# A minibinder along the strand edge of an H-type lectin domain

The target was an H-type lectin domain-containing protein from Rhodobacterales. Its site consisted mostly of β-strands, one with backbone groups free to pair with a partner, flanked by an acidic patch at one end and a loop at the other.

Target sequence: MKRLNSHQIGIDEGFVSLFDHWAQTTVMWDGAGERTVRATVSFDEPFAEPPTVSLSIAVLDADNESYLRLNLRTEDVTTTDFTIAADTWEDTRIARLGMRWTAIGVLVDTDELWDV

Starting sequence of the 90-residue minibinder: HSAEELAAVRATIEEALREAREAVREADKGDPDVYEQIQRFAPLNFDGRRYRVQVEYVRAPNGPWTRSAELLGDPPEEVRRVFEEVVEEQ

In the starting model, the binder's first strand paired with the target's edge strand, with binder Gln39 and Phe41 making backbone hydrogen bonds to target Thr40 and Ser42. From the binder's second strand, Arg50 and Arg52 reached the acidic patch of target Asp12, Glu13 and Asp44. At the other end, binder Tyr35 rested against Val27 in the target's loop.

All structures were computed, and each mutation's effect was inferred from a predicted interface rather than measured. Every step began from the working design, the best variant up to that point.

## The first strand and its neighbours

Step 1, Arg40→Ile, left predicted binding about the same. The binder's arginine had lain against target Thr40 and formed a salt bridge with target Asp81. Isoleucine kept only the Thr40 contact. Elsewhere, new backbone hydrogen bonds to target Arg38 appeared as other polar contacts dropped out, so gains and losses may have cancelled. The starting sequence remained the working design.

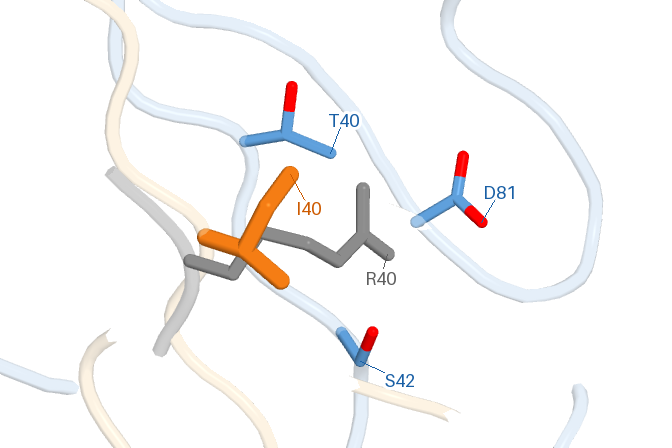
Arg40→Ile near target Thr40, Ser42 and Asp81, with the old side chain gray, the new one orange and target residues blue. Each close-up shows one of several predicted models, with close polar atoms joined by dashes; the discussion ignores those that don't recur across predictions.

Step 2 tried Arg40→Asp, and computed binding went down. The variant could not be placed reliably on the target, so its contacts were unknown. A carboxylate where arginine had paired with target Asp81 would probably be repelled, a penalty that neutral isoleucine escaped.

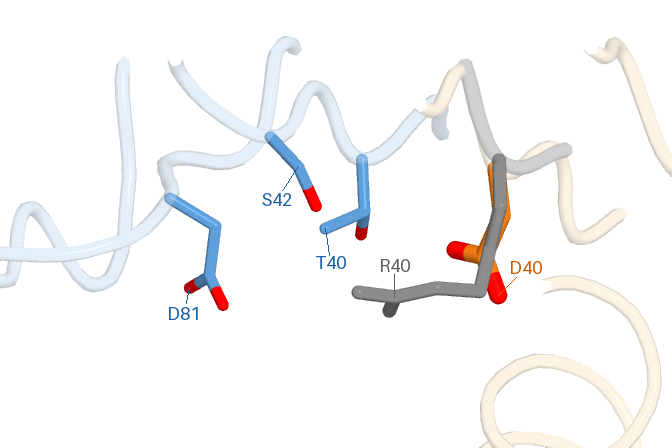
Arg40→Asp with target Thr40, Ser42 and Asp81.

In step 3, Glu36→Gln ranked level with the working design and was not kept. Neither side chain made a lasting target contact from this spot early in the first strand, which suggested that the charge mattered little. Neighbouring binder Gln37 lost its hydrogen bond to the backbone of target Leu18 at no evident cost.

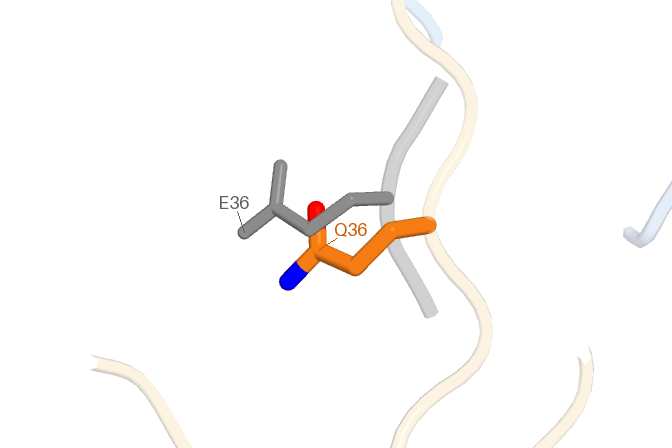
Glu36→Gln, with no target residue near enough to draw.

Step 4 combined Gln37→Ile with Arg50→Lys, and predicted affinity hardly moved. Isoleucine still touched target Val37, and backbone pairing with target Arg38 replaced the glutamine's bond to target Leu18. On the second strand, the shorter lysine formed a salt bridge with target Asp44 but gave up the arginine's links to target Asp12 and Glu13. Both positions seemed to have traded one interaction for another, and neither mutation was retained.

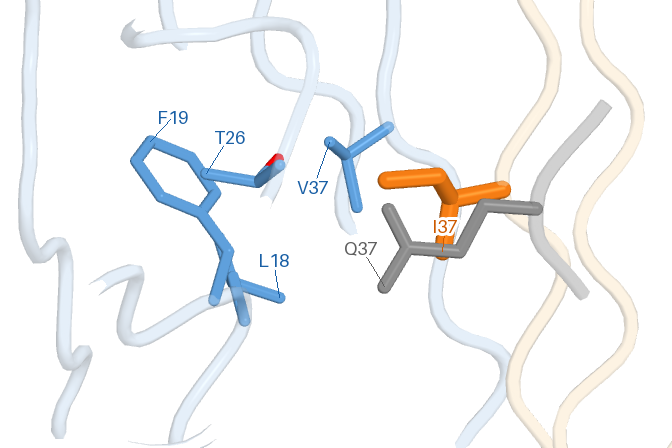
Gln37→Ile among target Leu18, Phe19, Thr26 and Val37.

Gln39→Met, in step 5, made no appreciable difference to computed binding. Glutamine had hydrogen-bonded to the backbone of target Leu18, whereas methionine leaned against that residue, keeping the contact with target Ala39 and the strand pairing. A flexible, unbranched side chain of similar length could apparently substitute nonpolar contact for the hydrogen bond. The working design kept glutamine.

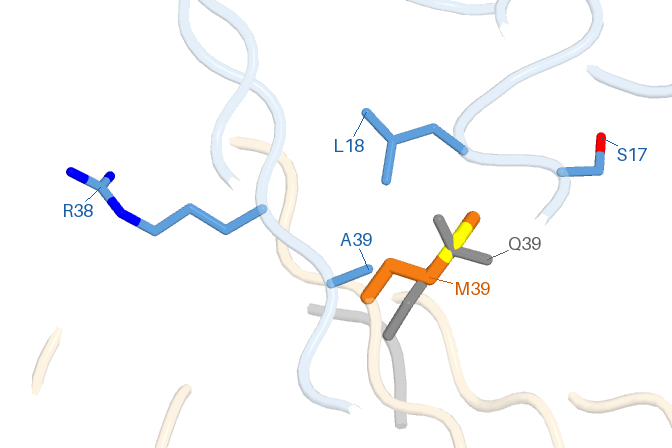
Gln39→Met beside target Ser17, Leu18, Arg38 and Ala39.

Step 6 paired Gln39→Tyr with Arg52→Phe and was predicted to impair binding. No dependable binding geometry emerged. Phenylalanine could not reproduce the arginine's salt bridge to target Asp12 or its hydrogen bonds to the backbone of target Glu13 and Ser42, and tyrosine may have crowded the paired strands. This step could not separate the two effects.

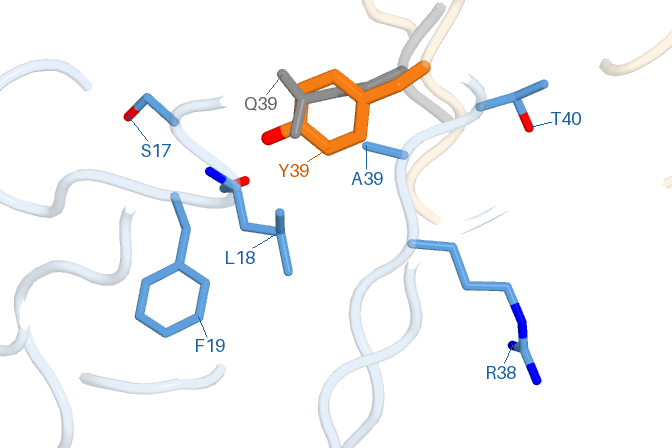
Gln39→Tyr, laid onto the earlier design's pose, near target Ser17, Leu18, Phe19 and Ala39.

With Pro43→Asn in step 7, the design ranked worse. The binder's proline had nestled against target Ser42, Phe43 and Asp44, while the asparagine variant had no well-defined placement. The compact ring probably supplied both a close fit and a backbone restraint that asparagine lacked.

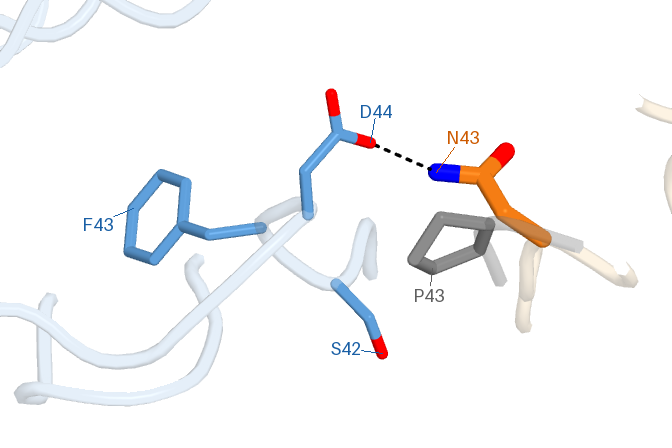
Pro43→Asn against target Ser42, Phe43 and Asp44.

## The first helix at the rim

Step 8 introduced Leu17→Phe and Glu19→Lys, and predicted affinity was far higher. Both lay in the binder's first helix. Position 17 had no persistent target contact before or after, and position 19 went from grazing target Ser42 to grazing target Asp81. Binder Gln39 gained a hydrogen bond to the backbone of target Arg38, but other contacts were lost, so the contacts did not explain a gain this large.

Lysine may have suited the nearby target carboxylate better than glutamate, and phenylalanine may have improved the binder's internal packing. Neither was tested alone, and both were carried into the new working design.

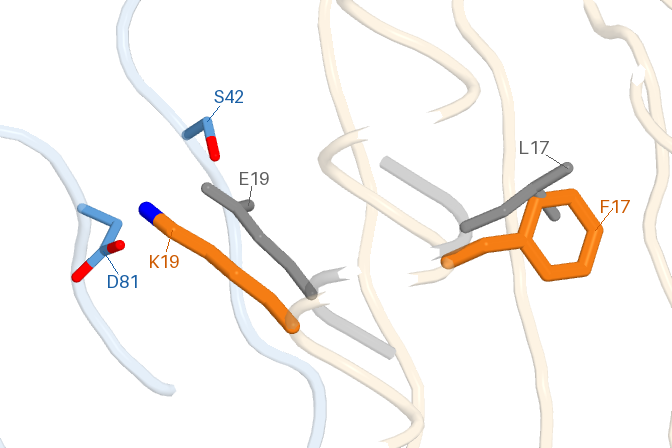
Glu19→Lys and Leu17→Phe, with target Ser42 and Asp81.

## Side chains along the paired strands

Step 9, Pro43→Phe, sent computed binding sharply down. Proline had still been seated on target Ser42 and Asp44, and without it no reliable complex was predicted. Since both a small polar residue and a large aromatic one had fared worse, the position seemed to depend on proline's particular shape.

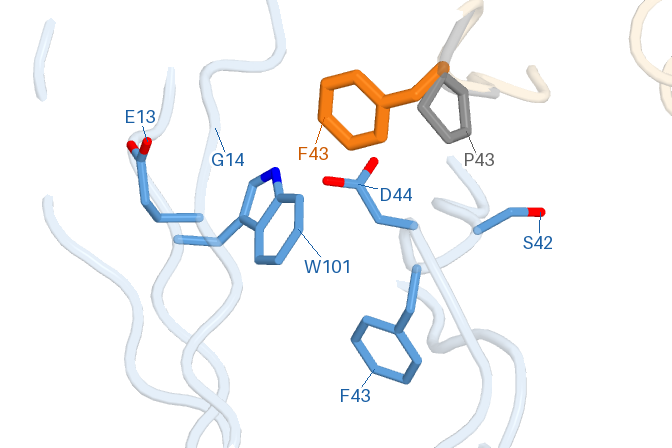
Pro43→Phe, overlaid on the earlier design's pose, near target Glu13, Ser42, Phe43, Asp44 and Trp101.

In step 10, the Arg40→Leu variant was predicted to bind much more weakly. Its placement was uncertain, and leucine could not have kept the salt bridge to target Asp81. Yet isoleucine had lost that bridge harmlessly, so charge alone was not the explanation. The β-branched isoleucine may have supported the strand better, although the two were tested in different working designs.

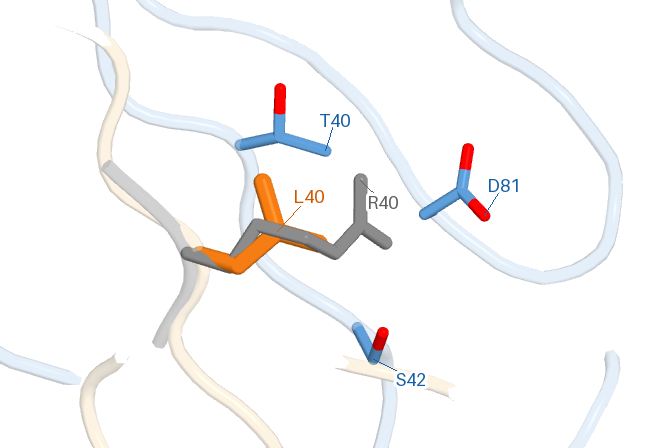
Arg40→Leu beside target Thr40, Ser42 and Asp81.

Step 11 brought Gln37→Trp together with Arg40→Tyr and ranked far worse. The binder's glutamine had touched target Val37, and its arginine target Thr40 and Asp81, but the variant gave no trustworthy model for comparison. Large rings may have obstructed strand pairing, though neither could be blamed individually.

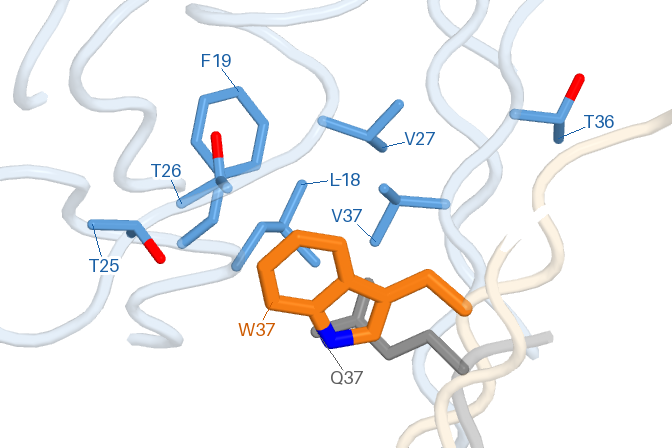
Gln37→Trp amid target Leu18, Phe19, Thr26, Val27 and Val37.

Gln39→Tyr came alone in step 12, and predicted affinity was much lower. Glutamine had been bonding to the backbone of target Leu18 and Arg38 while lying over target Ala39. The tyrosine variant found no convincing fit even with binder Arg52 intact, suggesting that this space could not take a rigid ring.

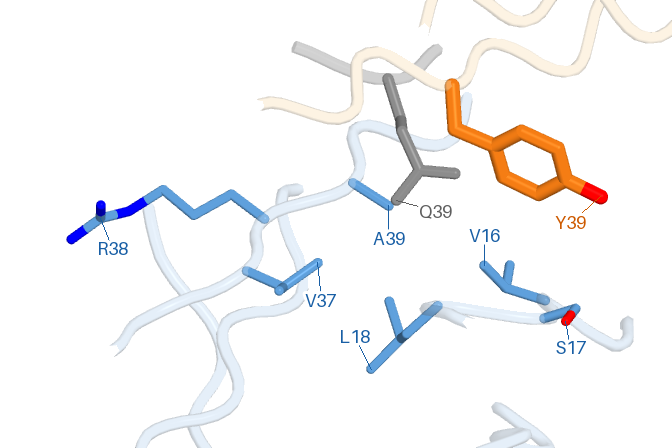
Gln39→Tyr near target Val16, Leu18, Arg38 and Ala39.

Step 13, Gln39→Val, was predicted to impair binding severely. The bound arrangement was again unresolved. Valine generally favors strands, but it is short and has no side-chain hydrogen bonds to offer. Taken with methionine and tyrosine, it implied that this position needed reach and flexibility more than polarity.

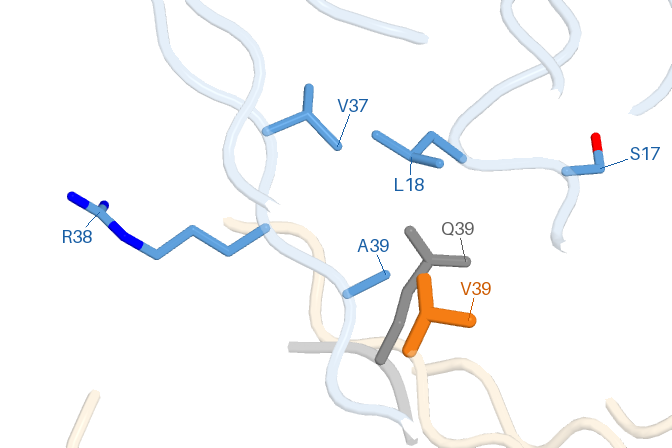
Gln39→Val with target Ser17, Leu18, Val37, Arg38 and Ala39.

After Ala42→Gly in step 14, computed binding went down. The binder's alanine had only brushed target Ser42, and glycine made no consistent contact, while binder Gln39 lost its bond to target Arg38. The cost plausibly came from a more flexible strand, since there had been so little direct contact to lose.

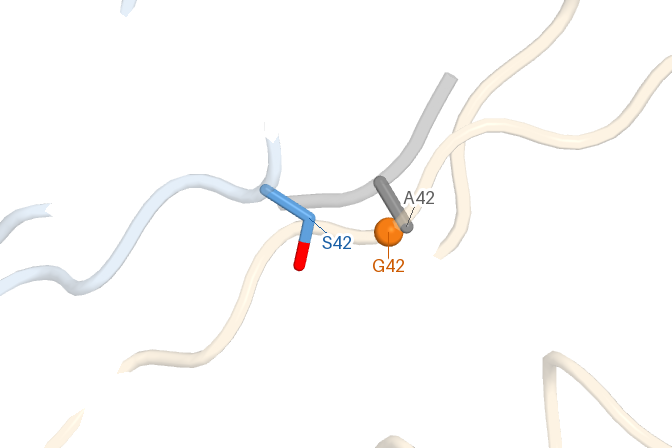
Ala42→Gly next to target Ser42.

## The acidic patch

Step 15 made Arg50→Asn, which ranked far below the working design. The binder's arginine had by then been forming salt bridges with target Asp12, Glu13 and Asp44, plus a hydrogen bond to the Glu13 backbone. Short, neutral asparagine held none of these, and binder Arg52 also lost its bond to that backbone. Together with the earlier tolerance of lysine in a double mutant, this pointed to a need for a long, positive side chain.

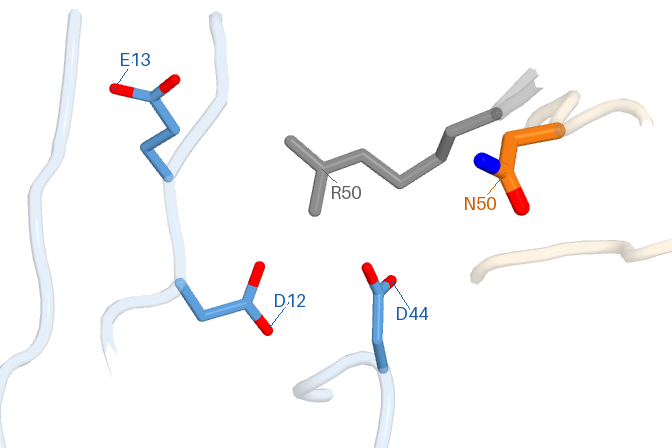
Arg50→Asn facing target Asp12, Glu13 and Asp44.

## The centre of the interface and its margins

Step 16, Phe41→His, was predicted to improve binding. Histidine preserved the backbone pairing with target Thr40 and Ser42 and the contacts with target Val16 and Val41, though not with target Ala39. Binder Gln37 gained hydrogen bonds to the backbone of target Leu18 and Arg38, and binder Tyr35 reached target Thr26. Losses included the salt bridge from binder Arg40 to target Asp81. The smaller, more polar ring may have let the strand settle more favorably, and it joined the working design.

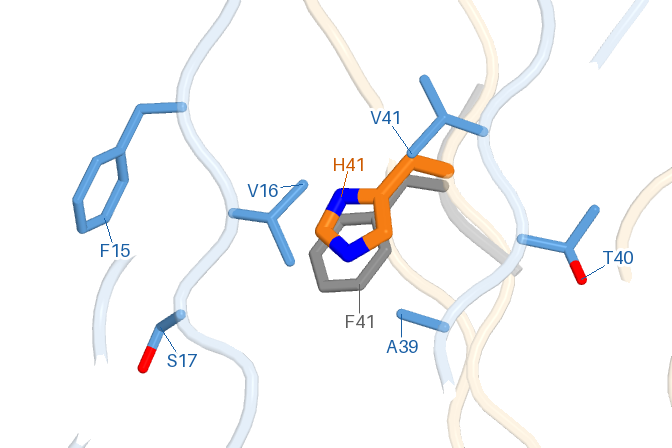
Phe41→His among target Val16, Ala39, Thr40 and Val41.

Ala42→Leu and Glu56→Arg, combined in step 17, left predicted affinity essentially unchanged. Leucine, like alanine, only skimmed target Ser42. On the binder's second strand, arginine exchanged the glutamate's marginal contact with target Gln24 for a hydrogen bond to the backbone of target Ser17. Binder Thr66 and Ser68 picked up bonds to target Gln24, while binder Gln39 lost its bond to target Leu18. The new bonds brought no net benefit, and the pair was set aside.

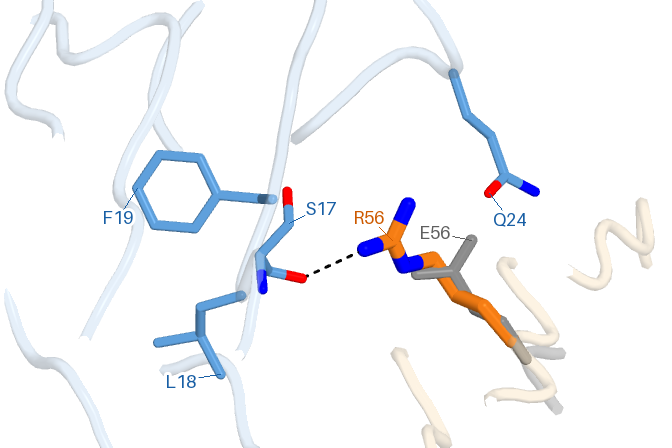
Glu56→Arg near target Ser17, Leu18, Phe19 and Gln24.

With Ala23→Gln in step 18, the design was predicted to bind more tightly, and it became the working design. Neither residue engaged the target steadily from this position in the first helix. Binder Arg52 switched a hydrogen bond from the backbone of target Ser42 to that of target Glu13, but the contacts offered no clear reason for the gain.

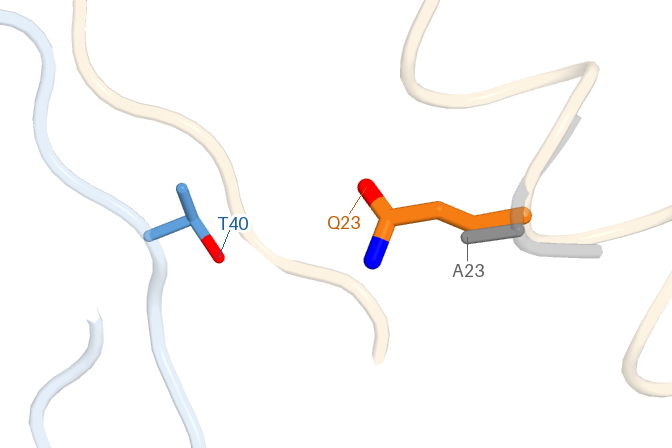
Ala23→Gln with target Thr40.

## The target's loop

Step 19 tested Tyr35→Gln, and computed binding fell steeply. From a binder loop, tyrosine had covered target Thr26 and Val27 and hydrogen-bonded to the backbone of target Thr25. Glutamine kept only the Val27 contact, and the binder shifted, losing the salt bridge from its Arg50 to target Asp12. New salt bridges to target Arg38 and Asp81 did not compensate, suggesting that the tyrosine had helped position the whole interface.

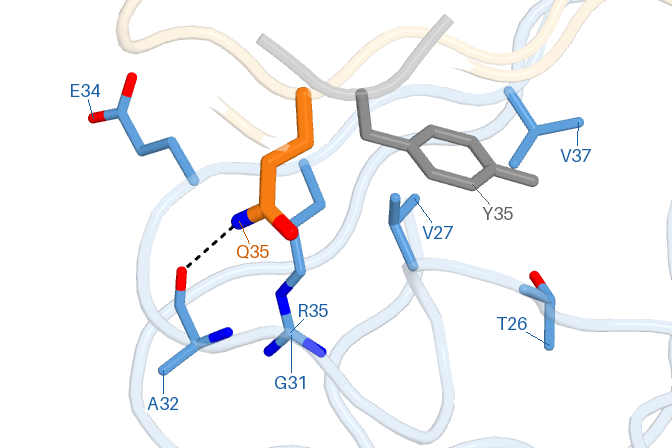
Tyr35→Gln near target Thr26, Val27 and Val37.

## The interface as a whole

The best design was the one from step 18, carrying Leu17→Phe, Glu19→Lys, Ala23→Gln and Phe41→His. It ranked far better than the start, and its interface was predicted with confidence.

Final sequence: HSAEELAAVRATIEEAFRKAREQVREADKGDPDVYEQIQRHAPLNFDGRRYRVQVEYVRAPNGPWTRSAELLGDPPEEVRRVFEEVVEEQ

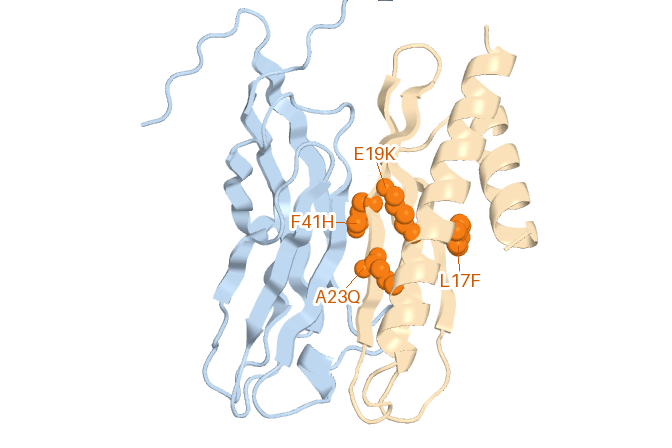
The final complex, with the target pale blue, the binder pale orange and the side chains that differ from the start as orange spheres.

The predictions favored a binder strand paired with target Thr40 and Ser42 and secured at both ends. At the target's loop they favored tyrosine at binder position 35. At the acidic patch they favored a long, positive side chain at binder position 50, accompanied by Arg52, which was never mutated alone. Between these ends, the preferred binder residues were a slender glutamine or methionine at 39, histidine over phenylalanine at 41, and proline at 43. Binder Gln37 and Arg40 were retained, though early variants with isoleucine at either position held their rank. In the binder's helix, the predictions favored Phe17 with Lys19, and Gln23, despite little direct contact.

The binder changes to avoid, by the same predictions, were tyrosine or valine at 39, aspartate or leucine at 40, large aromatics at 37 and 40 together, and glycine at 42, along with giving up the tyrosine at 35, the proline at 43 or the reach and charge at 50.